The binder covered a largely helical surface of a YkgJ family cysteine cluster protein from Bacillota, where leucines and a tyrosine lay among polar side chains, bordered by loops.

Target sequence: MNTAYIYLQLYKLFDDVTPVPVDCGQLCDKACCKGDDSGMFLFPGEKEVFNLLNPDWVRIEKTDFTYDYNGKTYTTPIAMCQGYCDRYQRPLACRIFPLTPYLDKSGHMDIIVDPRAKGVCPMAKGFYLEDFDAVFIKNIKKAFSLLMKNKQFKAFMVEYSKYLDEFKRFYK

The starting design, a 73-residue minibinder, met this surface mainly through its second and third helices: NKLTPEQFLAKVERFMEEAPDIQKATMQAIDMMNQYAAENKEMPPAEIIRIEDRVMDIVERIVAEKRARAAAQ

A model of the two together, with the target as the first chain:
């Protein structure tokens, strides 16, 4: 199965679904497109979509965020918006913003308000999880349930959730 | 109205060649594949996966060709 195809299928889950019933572009949609070194982590294998399409609105850069899997260290890429983004090729992290997956210490996959969004998104400050559209929540659960079947993705999620915990301490 | 796999793949190829916006067209090709799979549920899963891989081969080739043309202008 082609990895880019998997992510393109996951992107489809969010084409007609927004965090709230109203147009969220006025509230938070621009958060992933704000200049000033803002960007969205690409999940394991997601870079293949950008290798395929090579869109001119985005620059892919390396981060210092790493995780280990099968004796190898993987560096997480980040998609840096260059002033606009193509709605058809927005990274998954942008599509689910201001929510993010979180792997708790018991190994359960949860959906949480992204602690990184609390400084920039009104929905992240004022909304509880139940305030978001039910189909939006369902589609996030579906996407990450599928991705969690991959052991490398699971290894990423362990480190990613620790990373999010550092942000939670920051934004109290 | 079921297309054979080869008729379906030819339809995808023509669509990708004619479409002006490769990002949008790529997503629409995914929609075409999903519709084809839904119309052909009796087909073995391994055959559906093979067709999915061939759709992506078409998309990759045509995207590369269109990018090369745009860069040469």
């Amino acid at each position: 199965m082609n990895t880019a195809y998997i992510y393109l299928q996951l992107y489809k889950l969010f084409d007609d679904v927004t965090p709230v019933p109203v147009d969220c572009g006025q509230l938070c949609d621009k958060a992933c497109c704000k200049g000033d070194d803002s960007g969205m982590f690409l999940f394991p294998g997601e870079k293949e979509v950008f290798n395929l399409l090579n869109p001119d609105w985005v620059r892919i850069e390396k981060t210092d965020f790493t995780y280990d899997y099968n004796g190898k260290t993987y560096t997480t890429p980040i998609a840096m918006c260059q002033g606009y983004c193509d709605r058809y090729q927005r990274p998954l992290a942008c599509r689910i913003f201001p929510l993010t997956p979180y792997l708790d210490k018991s190994g359960h996959m949860d959906i949480i308000v992204d602690p990184r969004a609390k400084g920039v998104c009104p929905m992240a400050k004022g909304f509880y999880l139940e305030d978001f559209d039910a189909v939006f929540i369902k589609n996030i659960k579906k996407a990450f349930s599928l991705l969690m079947k991959n052991k490398q993705f699971k290894a990423f999620m362990v480190e990613y959730s620790k990373y999010l915990d550092e942000f939670k301490r920051f934004y109290k | 109205n079921k297309l054979t796999p080869e008729q379906f793949l030819a339809k995808v190829e023509r669509f990708m060649e004619e479409a002006p916006d490769i990002q949008k067209a790529t997503m629409q090709a995914i929609d075409m594949m999903n519709q084809y799979a839904a119309e052909n549920k009796e087909m073995p899963p391994a055959e559906i996966i093979r067709i999915e891989d061939r759709v992506m081969d078409i998309v990759e080739r045509i995207v590369a060709e269109k990018r090369a043309r745009a860069a040469a202008q």

No affinity measurements lay behind what follows; structures and outcomes alike were predictions. Each variant was made from, and compared with, the current lead, initially the starting design.

The first variant combined K24L and E52N. The binder's K24, in helix 2, had rested against target Y88, while E52, in helix 3, had packed against target Y5 and hydrogen-bonded to it. In the prediction, this looked like a far worse binder than the current lead. It could not be placed reliably on the target, and neither mutation could be blamed alone.

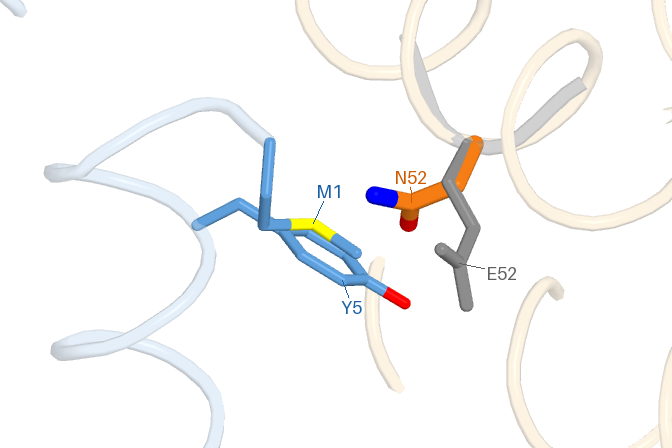
E52N overlaid on the earlier pose near target M1 and Y5, with the old side chain gray, the new one orange and target residues blue. Throughout, dashed lines are the polar contacts of just the one model drawn; the description keeps to bonds found in a majority of the models.

E52Y changed only the glutamate facing target Y5. It produced much looser predicted binding, with no dependable docking arrangement. Tyrosine can also form hydrogen bonds, but its ring probably could not reproduce the carboxylate's fit against Y5.

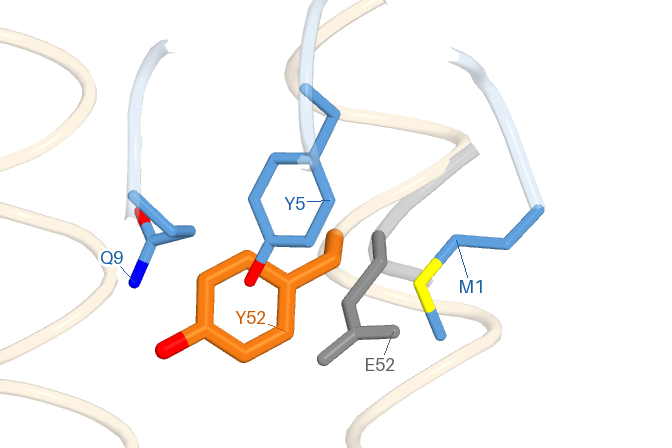
E52Y beside target M1, Y5 and Q9.

D31Q replaced the helix 2 aspartate that formed a salt bridge with target K12. The mutation was predicted to be strongly affinity-reducing, and the binder's position became uncertain. Glutamine is longer and uncharged, so losing the charge pair was a likely cause.

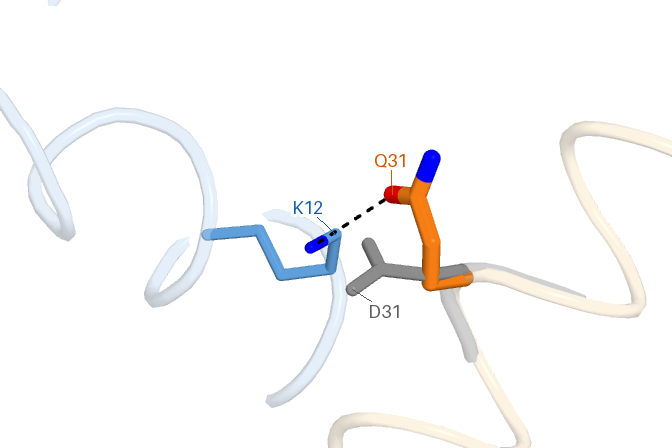
D31Q beside target K12.

I30R altered a helix 2 isoleucine nestled against target Y5, L8 and Q9. It yielded a binder expected to grip far less firmly. No convincing complex emerged, plausibly because a long, charged side chain was hard to bury in that largely nonpolar spot.

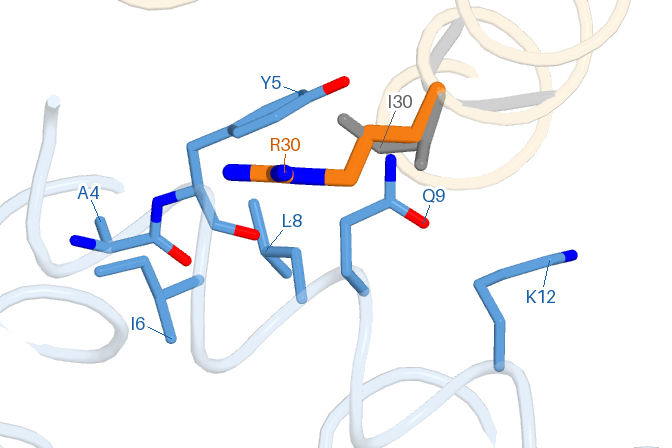
I30R overlaid on the earlier pose, with target Y5, L8, Q9 and K12.

R67H changed a helix 3 arginine that leaned on target N54. The computed verdict was that binding stayed about the same, so the current lead was kept. The histidine hydrogen-bonded to the backbone of target L53, perhaps trading one modest contact for another.

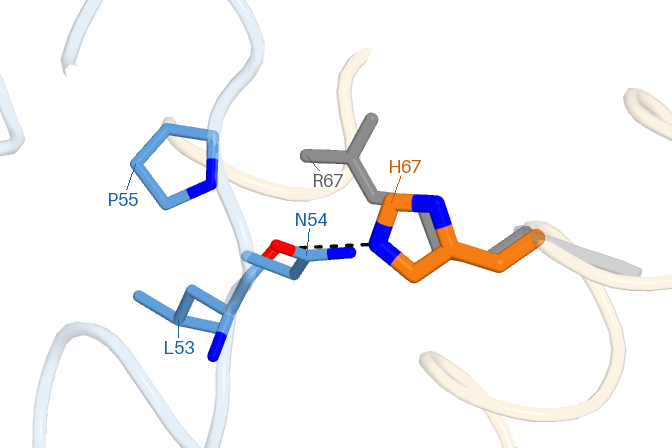
R67H near target L53, N54 and P55.

D31Y put an aromatic ring in place of the aspartate paired with target K12. This variant looked like a far worse binder in the model and had no well-defined placement. Like glutamine, tyrosine lacks a negative charge, which again suggested that the salt bridge mattered.

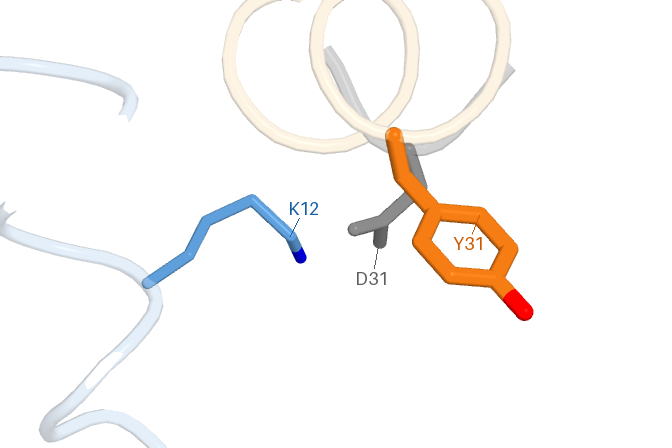
D31Y beside target K12.

T26V exchanged a helix 2 threonine lying against target L53. It produced much tighter predicted binding and became the current lead. Valine kept the L53 contact, and binder V59 now met target L52. The binder's K24 left target Y88, its M27 left target K12, and its D21 no longer sat near the like-charged target D86. Swapping a hydroxyl for a methyl preserves shape while removing polarity, which probably suited the leucine surface; reduced charge repulsion may also have helped.

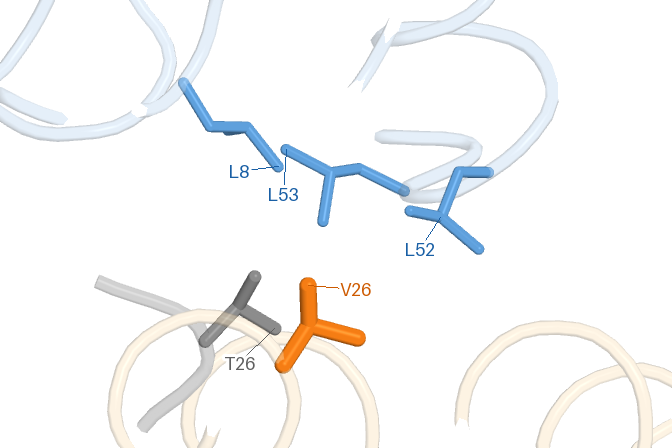
T26V among target L8, L52 and L53.

E52K reversed the charge of the glutamate that, in this lead, touched target M1 and Y5 and hydrogen-bonded to the latter. The prediction classed it as sharply affinity-reducing, without a trustworthy bound structure. Lysine cannot accept a hydrogen bond from a tyrosine hydroxyl, consistent with a need for the carboxylate.

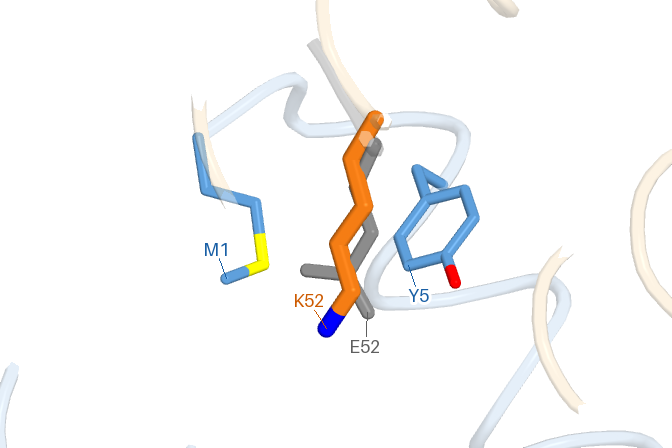
E52K near target M1 and Y5.

V59Y enlarged the helix 3 valine resting on target L52. The resulting binder was predicted to hold the target much less firmly. It found no reliable seat, perhaps because the ring was too bulky for the space valine had filled.

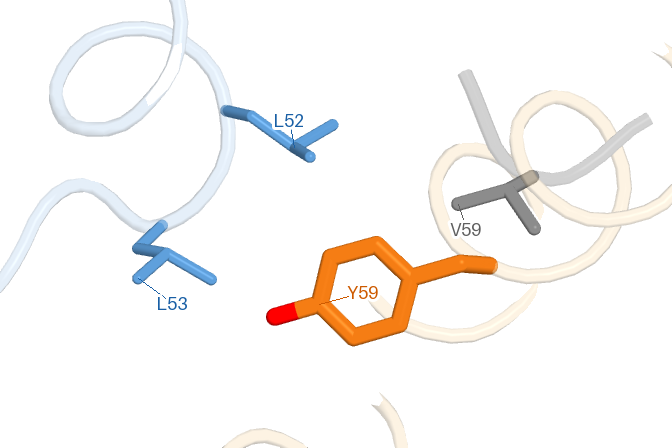
V59Y beside target L52 and L53.

E52L and R67H came together. Binder E52 had engaged target M1 and Y5, while R67 now hydrogen-bonded to the backbone of target N51, L52 and L53. The pair was expected to weaken binding greatly, and the complex was left unresolved. Earlier results cast suspicion on E52L, but R67H had been tolerated when the arginine made different contacts, so either could have contributed.

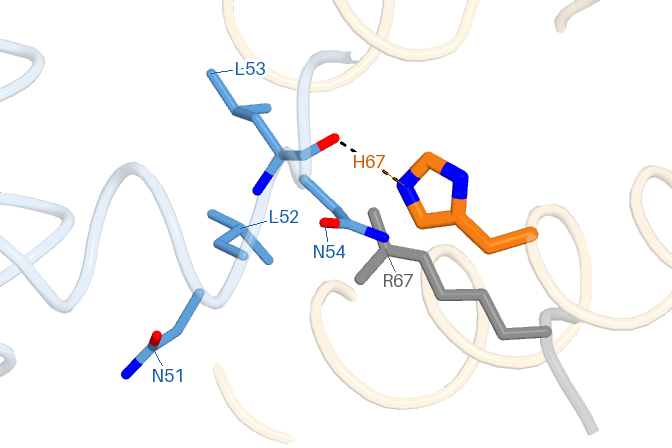
R67H near target N51, L52, L53 and N54.

D31N with R67L replaced both the aspartate paired with target K12 and the arginine bonded to the target backbone. The modelled variant looked like a far worse binder. Binder N31 retained a hydrogen bond to K12, while L67 only grazed target L52, L53 and N54. The binder's Q23 lost its hold on target L53, although its M27, I30 and E60 gained contacts with target K12, Q9 and L52, respectively. That packing apparently could not repay the lost salt bridge and backbone bonds, whose separate costs remained unknown.

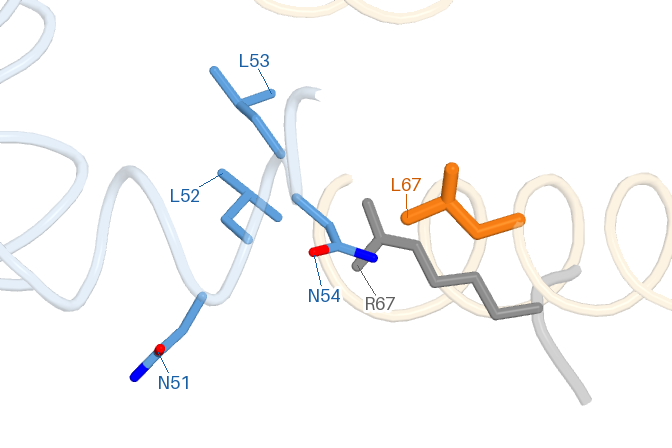
R67L near target N51, L52, L53 and N54.

N34L replaced a helix 2 asparagine hydrogen-bonded to target Q9. It produced looser predicted binding than the current lead. The leucine settled against target K12, and the backbone of binder M27 gained a hydrogen bond to that lysine, but these seemed a poor exchange for the polar link to Q9.

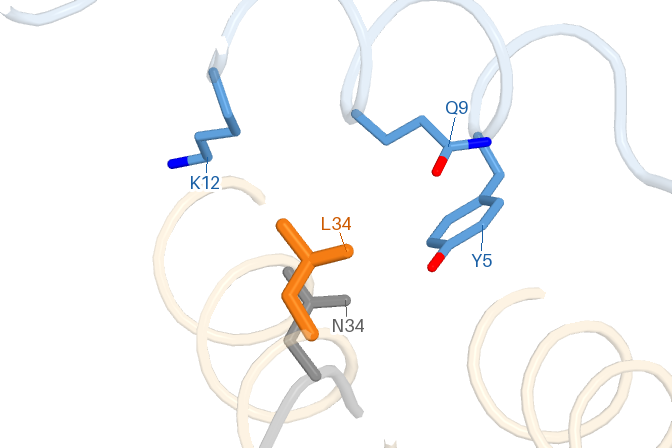
N34L near target Y5, Q9 and K12.

V26A shortened the valine touching target L53. It was computed to be heavily affinity-reducing, with no clear binding mode. Alongside the threonine result, this suggested that the site needed enough bulk as well as nonpolar character.

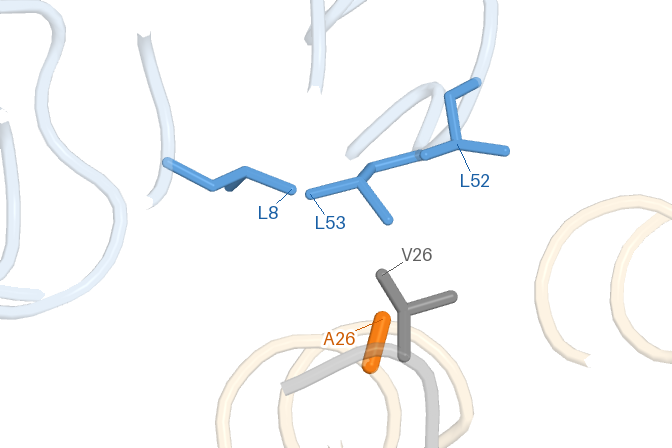
V26A among target L8, L52 and L53.

I62V trimmed a helix 3 residue that had no persistent contact with the target. It yielded a binder predicted to grip about as firmly, and was not carried forward. The valine also stayed clear of the target, which probably explained the tolerance. Elsewhere, binder I30 gained contact with target Q9, and binder R67 lost its bond to target N51.

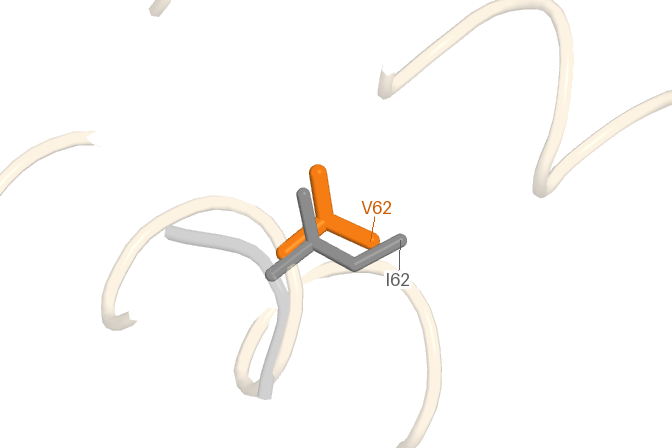
I62V, with no target residue close enough to draw.

Q23S and A37K both lay in helix 2. Binder Q23 had touched target L53 and Q89, hydrogen-bonding to Q89 and the L53 backbone; A37 had no regular partner. The pair was predicted to strengthen binding and became the current lead. Serine kept the L53 packing and Q89 hydrogen bond, lysine merely brushed target Y5 and Q9, and binder M27 gained contact with target L53. The smaller serine may have made room for that methionine, but neither mutation was tested alone.

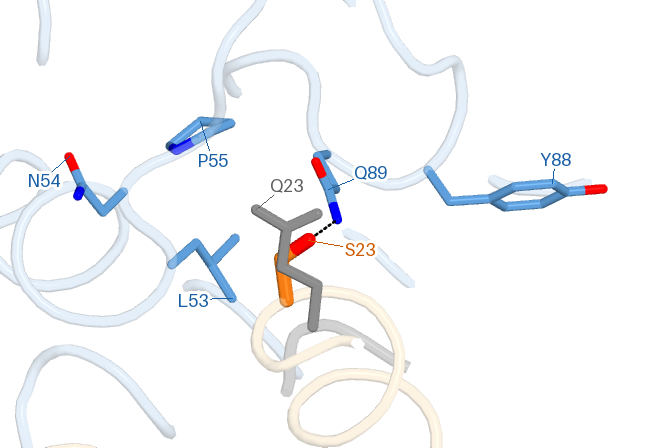
Q23S near target L53, N54, Y88 and Q89.

The best design overall carried Q23S, T26V and A37K, and was predicted to bind far better than the start, with a confidently modelled interface.

Final sequence: NKLTPEQFLAKVERFMEEAPDISKAVMQAIDMMNQYKAENKEMPPAEIIRIEDRVMDIVERIVAEKRARAAAQ

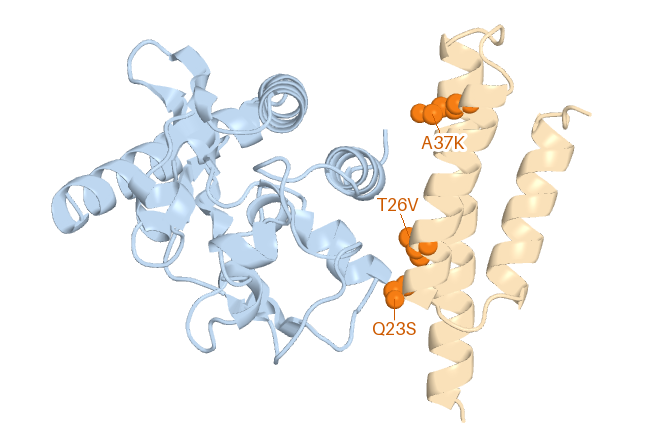
The final complex, with the target pale blue, the binder pale orange and side chains that differ from the start as orange spheres.

For this target, the predictions favored a closely fitted nonpolar core. The binder's V26, M27, V59 and V63 covered the target's L52 and L53 patch, while its I30, M33 and M56 gathered around target Y5. Binder position 26 did best with valine, rather than polar threonine or small alanine.

Around that core, they favored specific polar partners on the binder: glutamate at 52 for target Y5, aspartate at 31 for target K12, and asparagine at 34 for target Q9. Serine at 23 and lysine at 37 were favored as a pair. Arginine at 67 bonded to the target backbone, though its individual importance was unsettled. The changes to avoid were charge at 30, aromatic bulk at 59, loss of the acids at 31 and 52, and trading the hydrogen bond at 34 for nonpolar packing.